# Designing a minibinder against a DUF6930 domain-containing protein

The target is a bacterial DUF6930 domain-containing protein, possibly a single domain of it.

Target sequence: MRKIKLSKDLKEIKKRIDKIKKFGHGKSGMCIEVDYFKSSFWLRDDDGIPFQPFVIMFIHKESCFMLKTHMVIPNDKFRIEFFEQLLDVLENNQFLIGKIKVKKQDLFDLFEKTATDLGIRVELSKRLTGIEFAKRDFNQFFK

Starting minibinder: MKKSDKEGSTYEEIKIALPEFIFKNQQRTRESSEKKGSGAVREFMKKLIKETKKELKELKKLL

A model of the two together, with the target as the first chain:
Amino acid sequence: MRKIKLSKDLKEIKKRIDKIKKFGHGKSGMCIEVDYFKSSFWLRDDDGIPFQPFVIMFIHKESCFMLKTHMVIPNDKFRIEFFEQLLDVLENNQFLIGKIKVKKQDLFDLFEKTATDLGIRVELSKRLTGIEFAKRDFNQFFK
Amino acid sequence: MKKSDKEGSTYEEIKIALPEFIFKNQQRTRESSEKKGSGAVREFMKKLIKETKKELKELKKLL
């Protein structure tokens, strides 16, 4: 039973990726920056215990435009939810992506195989200027 | 809960505030990008701003 359910979920993910392949992402596409960080705000769980959620950001590098920003509870589903946000960003045919810059090794490892299959280069970078700008704005807004 | 660092925002407050932050950022960065004249990126940005605005309107109806 677990094997059948897991196989079905993987089938659906593969189906999404196969559709995305048709959009023409690749070498001449735009550069995006992707990162996550602990929010400056606090939430309370069902037991009233305070925690800081993670914020996931996908930024168009050249313009610093926010393509996607998502709040995630820091639990064991974080990596799957992050991966699903990447697929959401890629499911378009108007803004083609050729390079994904990340600062964190765990994001490089999470994204590289799928991005390579789509013709997208994942690059480990020391600095994410668009992300830095967006984080500053985030901290000012949620001060 | 008061000002400063002691507070936890409610989930409902953040559900509205986060899309507002995104919308404000998208509008500002689009205006800057339009001065540079990027056609295809500009059209995609218009689409995303519209989608973010729609999401924000729907969330406000739940309150």

All structures and binding effects described here are computed, not measured.

## The helical contact surface

Round 1 combines L18→S and R30→V in the binder's first helix with K47→F in its second. L18 rests against target M71 and F142, while R30 grazes target F65 and K47 grazes target Q94. The result is a large predicted loss, and the baseline stays. The variant cannot be placed reliably on the target. Removing leucine's hydrophobic bulk is a plausible cause, but this round cannot separate the substitutions.

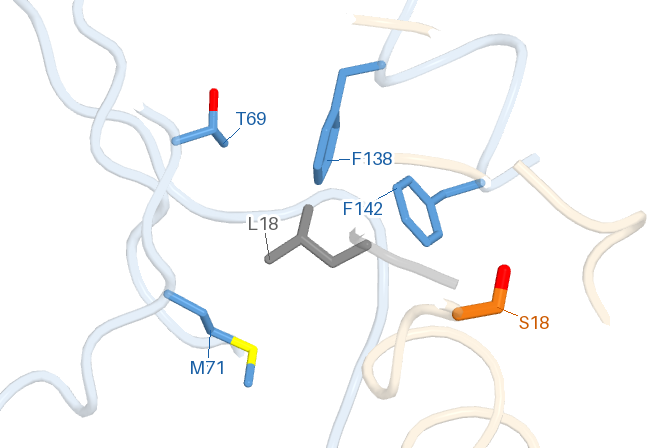
L18→S, overlaid on the earlier design's pose near target M71 and F142, with the old side chain gray, the new one orange and target residues blue. Here and below, any dashes link polar atoms that lie close in one sampled model; the text follows the consensus of the predictions, so the two can differ.

Round 2 makes F21→H, F44→L and M45→W. In the first helix, F21 nestles among target M57, M66, D137, F138, F141 and F142. In the second, F44 touches target N92, Q94 and F95, and M45 touches target F65. The combination is computed to be strongly unfavorable and is dropped. Again no dependable binding position emerges. Polar histidine may suit the oily pocket poorly, or tryptophan may crowd its neighbors.

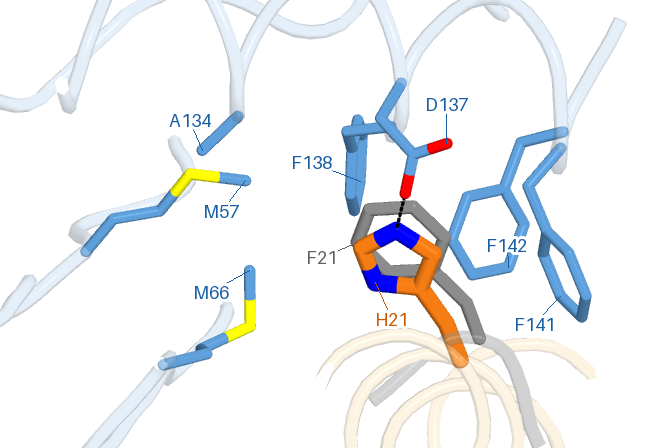
F21→H among target M57, M66, F138, F141 and F142.

Round 3 tries F44→N alone, replacing the ring beside target N92, Q94 and F95. This is expected to enhance affinity and becomes the baseline. N44 hydrogen-bonds to target N93 and the backbone of Q94 while still touching F95. Binder K47 gains a hydrogen bond to the target N92 backbone, although binder S9 loses its backbone bond to target W42. This largely polar target loop probably prefers an amide, which can donate and accept hydrogen bonds, to a phenyl ring.

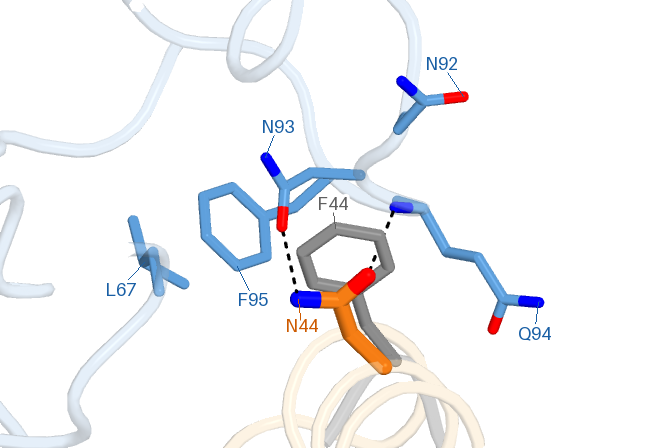
F44→N beside target N92, N93, Q94 and F95.

Round 4 brings F21→L, R28→H and K47→T. F21 occupies its hydrophobic pocket, R28 in the same helix forms a salt bridge with target D137, and K47 bonds to the target N92 backbone. A large predicted loss follows, so none is kept. L21 reaches only target M66, F138 and F141, H28 has no lasting contact, and T47 merely leans on target Q94. Binder N44 also lets go of target N93. Shorter side chains seem to weaken several sites at once, leaving the blame unassigned.

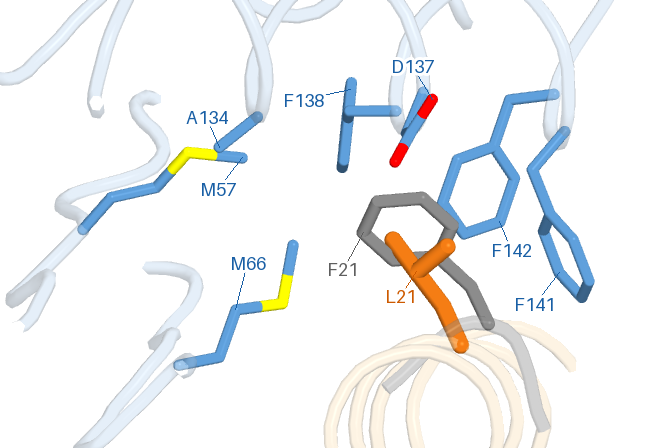
F21→L with target M57, M66, D137, F138, F141 and F142.

Round 5 introduces L18→V, M45→I and L48→I. In the baseline, L18 touches target F142, M45 touches F65, and L48, also in the second helix, touches F65 and L67. The set is expected to reduce affinity sharply and is discarded. V18 contacts target M71 and F142, I45 contacts F65 and F95, and I48 trades L67 for N93. The hydrogen bonds from binder N44 to target N93 and from K47 to N92 disappear. All the new residues branch at the β-carbon, which may disturb the helices and their fit.

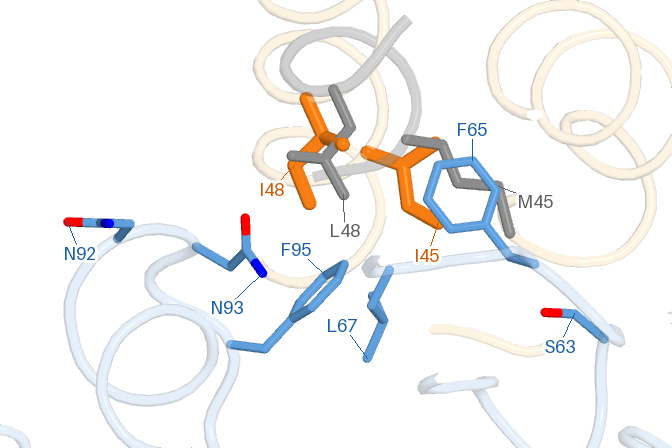
L48→I and M45→I near target F65, L67, N93 and F95.

Round 6 isolates L18→S, removing the leucine that lies against target F142. It is computed to be strongly unfavorable, and leucine stays. The variant has no trustworthy placement on the target. This substitution could therefore account for round 1 by itself, perhaps because serine is too short to cover the hydrophobic surface.

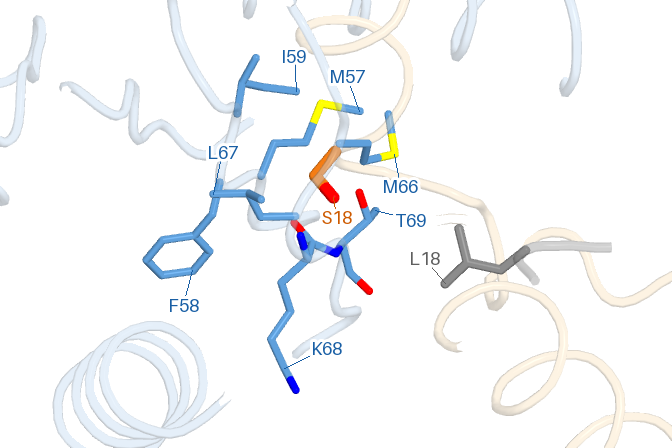
L18→S, overlaid on the earlier design's pose, with target M57, F58, I59 and M66 through T69.

## The loops and neighboring helix positions

Round 7 changes the binder's loops with S4→Y, S9→F and G37→Q. S9 brushes target W42, while S4 and G37 make no persistent contact. Together they give a predicted gain and form the new baseline. F9 lies against target F41 and F142 and makes backbone hydrogen bonds with W42 and R44. Y4 remains unengaged, and Q37 only skims target H60 and S63. F9 is the likeliest contributor, though the round does not isolate it.

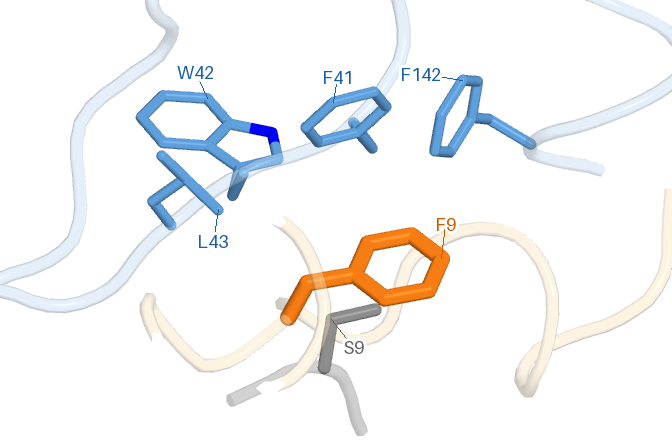
S9→F beside target F41, W42, L43 and F142.

Round 8 tests K24→R in the first helix, where lysine leans on target F141. Predicted affinity is essentially unchanged, and K24 remains. Arginine makes only glancing contact with F141, suggesting that this contact contributes little.

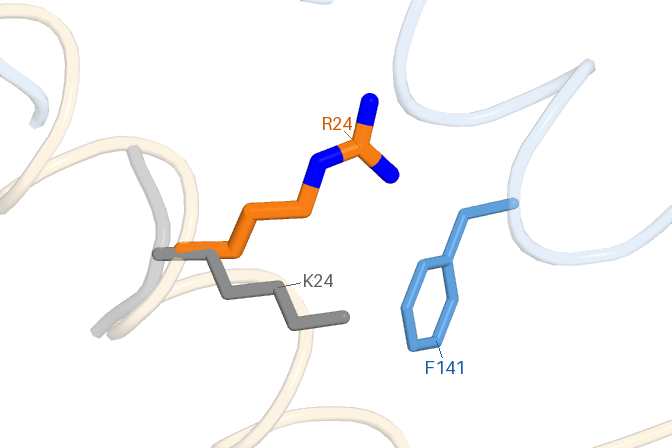
K24→R next to target F141.

Round 9 makes M45→E at the second helix's contact with target F65. This is computed to be unfavorable and is not kept. E45 still touches F65, while elsewhere binder N25 gains a hydrogen bond to target D137 and binder L18 loses target M71. A likely cost is the partial removal of water from a charged carboxylate beside a nonpolar ring.

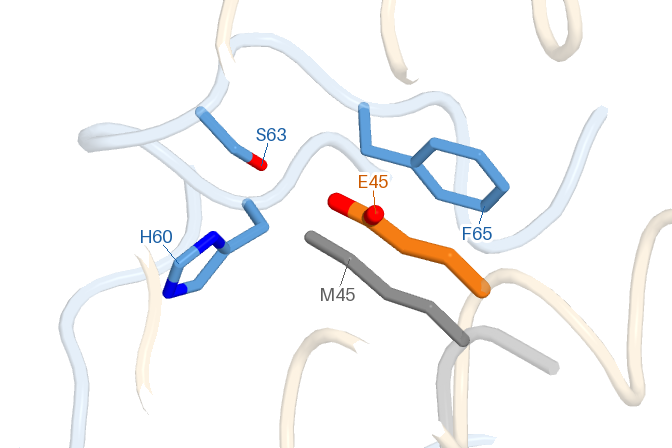
M45→E near target H60, S63 and F65.

Round 10 tries F9→H, replacing the loop residue that touches target F41 and F142 and bonds to the W42 and R44 backbones. The substitution is computed to be neutral, so F9 stays. H9 keeps F41 and the W42 bond but gives up F142 and R44, which suggests that those last contacts are dispensable.

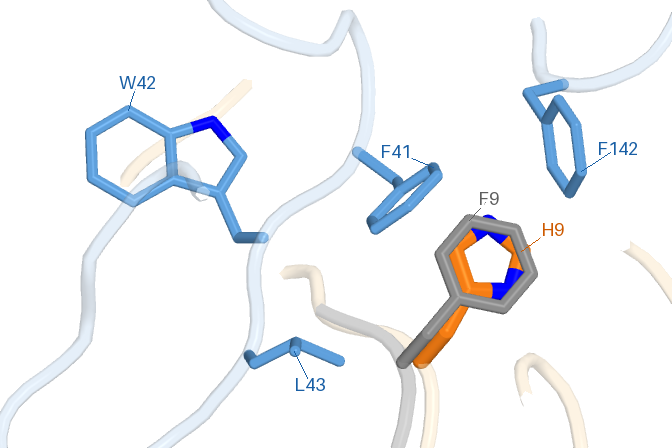
F9→H beside target F41, W42, L43 and F142.

Round 11 makes I49→M, another second-helix contact with target F65. There is no clear predicted gain or loss, and the baseline holds. M49 also touches F65, though binder I14 loses target L43. Either nonpolar side chain appears adequate.

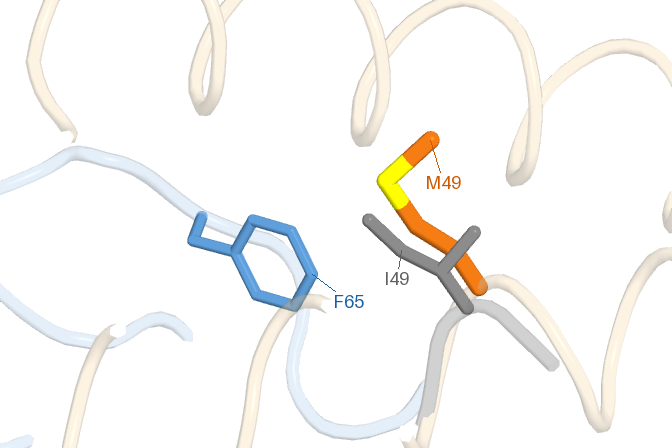
I49→M against target F65.

Round 12 combines F9→M, R30→P and N44→F. F9 has the loop contacts just described, R30 now lies against target F65, and N44 hydrogen-bonds to target N93 and touches L96. The outcome is a large predicted loss, and all are set aside. M9 keeps only target F41 and W42, P30 scarcely reaches S63, and F44 returns to N92, Q94 and F95 without hydrogen bonding. Binder T29 loses target C64, and K47 loses its bond to N92. Undoing round 3 probably contributes, and proline, lacking a backbone NH, may distort the first helix.

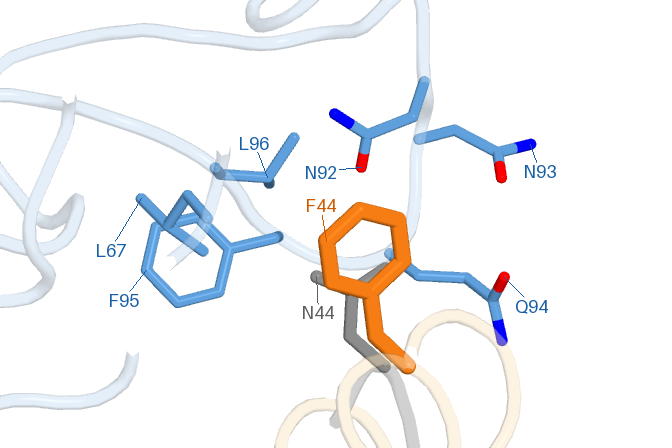
N44→F beside target N92 through L96.

## Around the target's aromatic patch

Round 13 makes L18→R, where leucine currently touches target M71 and F142. Affinity is expected to stay about the same, and L18 is retained. R18 keeps M71 but not F142. Elsewhere, binder Y4 reaches target P50, N25 bonds to target D137, and I22 loses target M66. Arginine's long aliphatic stem may provide cover that serine cannot, so length could matter more here than overall hydrophobicity.

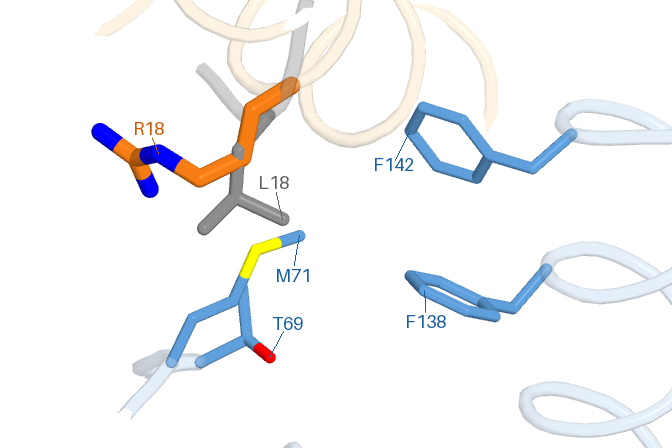
L18→R near target T69, M71, F138 and F142.

Round 14 tests G8→I in the N-terminal loop, where glycine hardly meets target W42. A predicted gain makes this the baseline. I8 settles against target W42 and R44. Binder Y4 now touches target F141 and F142 and forms a backbone hydrogen bond with F141, although L18 loses target M71. Isoleucine likely adds nonpolar contact while steadying a flexible loop.

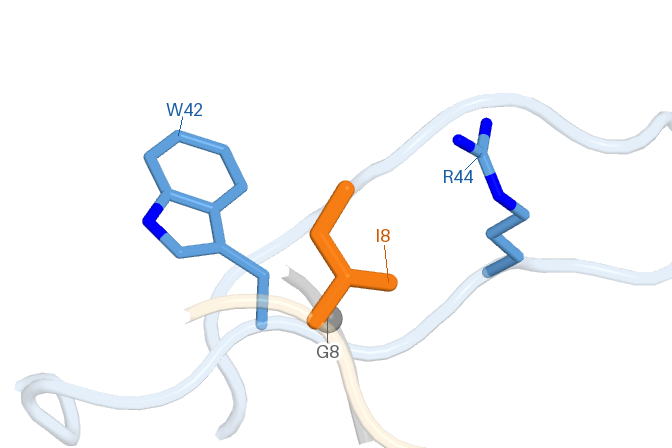
G8→I beside target W42 and R44.

Round 15 makes I14→M in the first helix, amid target F41, L43, M71 and F142. It is computed to be neutral and is not adopted. M14 reaches the same residues, consistent with a site that accepts more than one nonpolar shape.

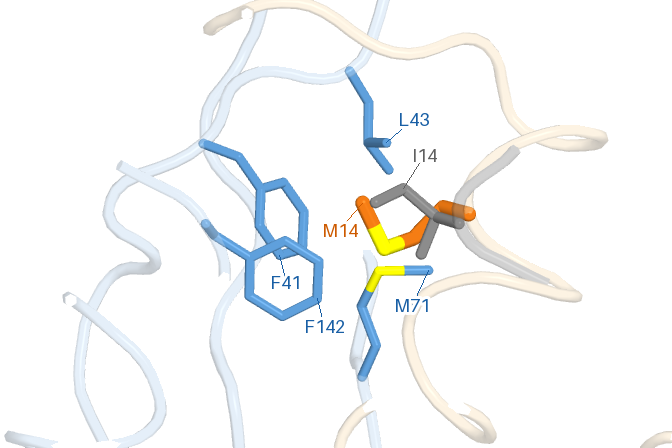
I14→M among target F41, L43, M71 and F142.

Round 16 tries F21→M in the pocket formed by target M57, M66, D137, F138, F141 and F142. Predicted affinity changes little, and F21 stays. M21 loses M57 and D137 but keeps the rest. Binder N25 gains a hydrogen bond to the target M66 backbone, while Y4 loses target F142 and Q37 loses S63. Flexible methionine apparently fills enough of the pocket.

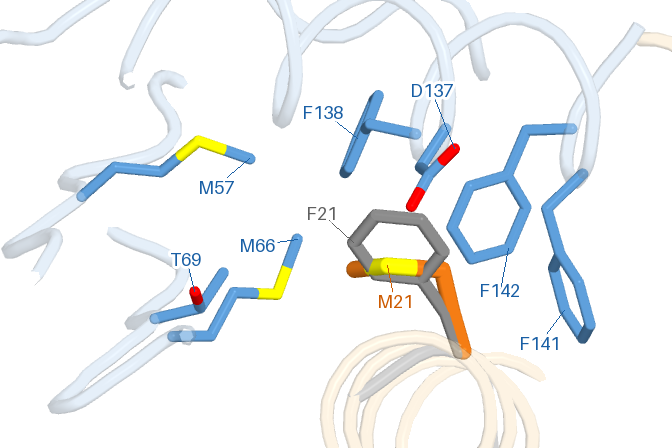
F21→M among target M57, M66, F138, F141 and F142.

## What the target wants

The best design is the baseline from round 14, carrying S4→Y, G8→I, S9→F, G37→Q and F44→N. It shows a large predicted gain over the start, with a confidently modelled interface.

Final minibinder: MKKYDKEIFTYEEIKIALPEFIFKNQQRTRESSEKKQSGAVRENMKKLIKETKKELKELKKLL

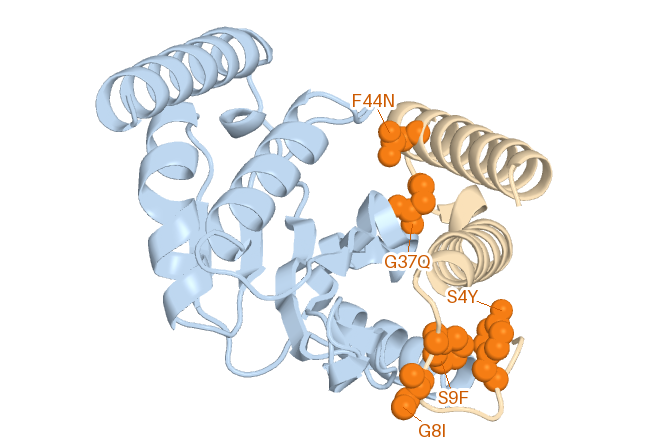
The whole final complex, with the target pale blue, the binder pale orange and side chains that differ from the start as orange spheres.

The predictions favor a first helix that covers the target's aromatic and methionine-rich surface, with isoleucine or methionine at binder position 14, a long side chain such as leucine or arginine at 18, and phenylalanine or methionine at 21. Binder R28 pairs with target D137, though its contribution is never isolated.

On the second helix, they favor nonpolar residues at 45, 48 and 49 around target F65, and asparagine at 44 for hydrogen bonding to the loop around target N93, supported by binder K47. In the N-terminal loop, they favor isoleucine at 8 against target W42, with phenylalanine or histidine at 9 beside target F41.

The clearest things to avoid are serine at 18, glutamate at 45 and phenylalanine at 44. Proline at 30, histidine or leucine at 21, and β-branched residues at 18, 45 and 48 also warrant caution, although their predicted losses come only from combined substitutions.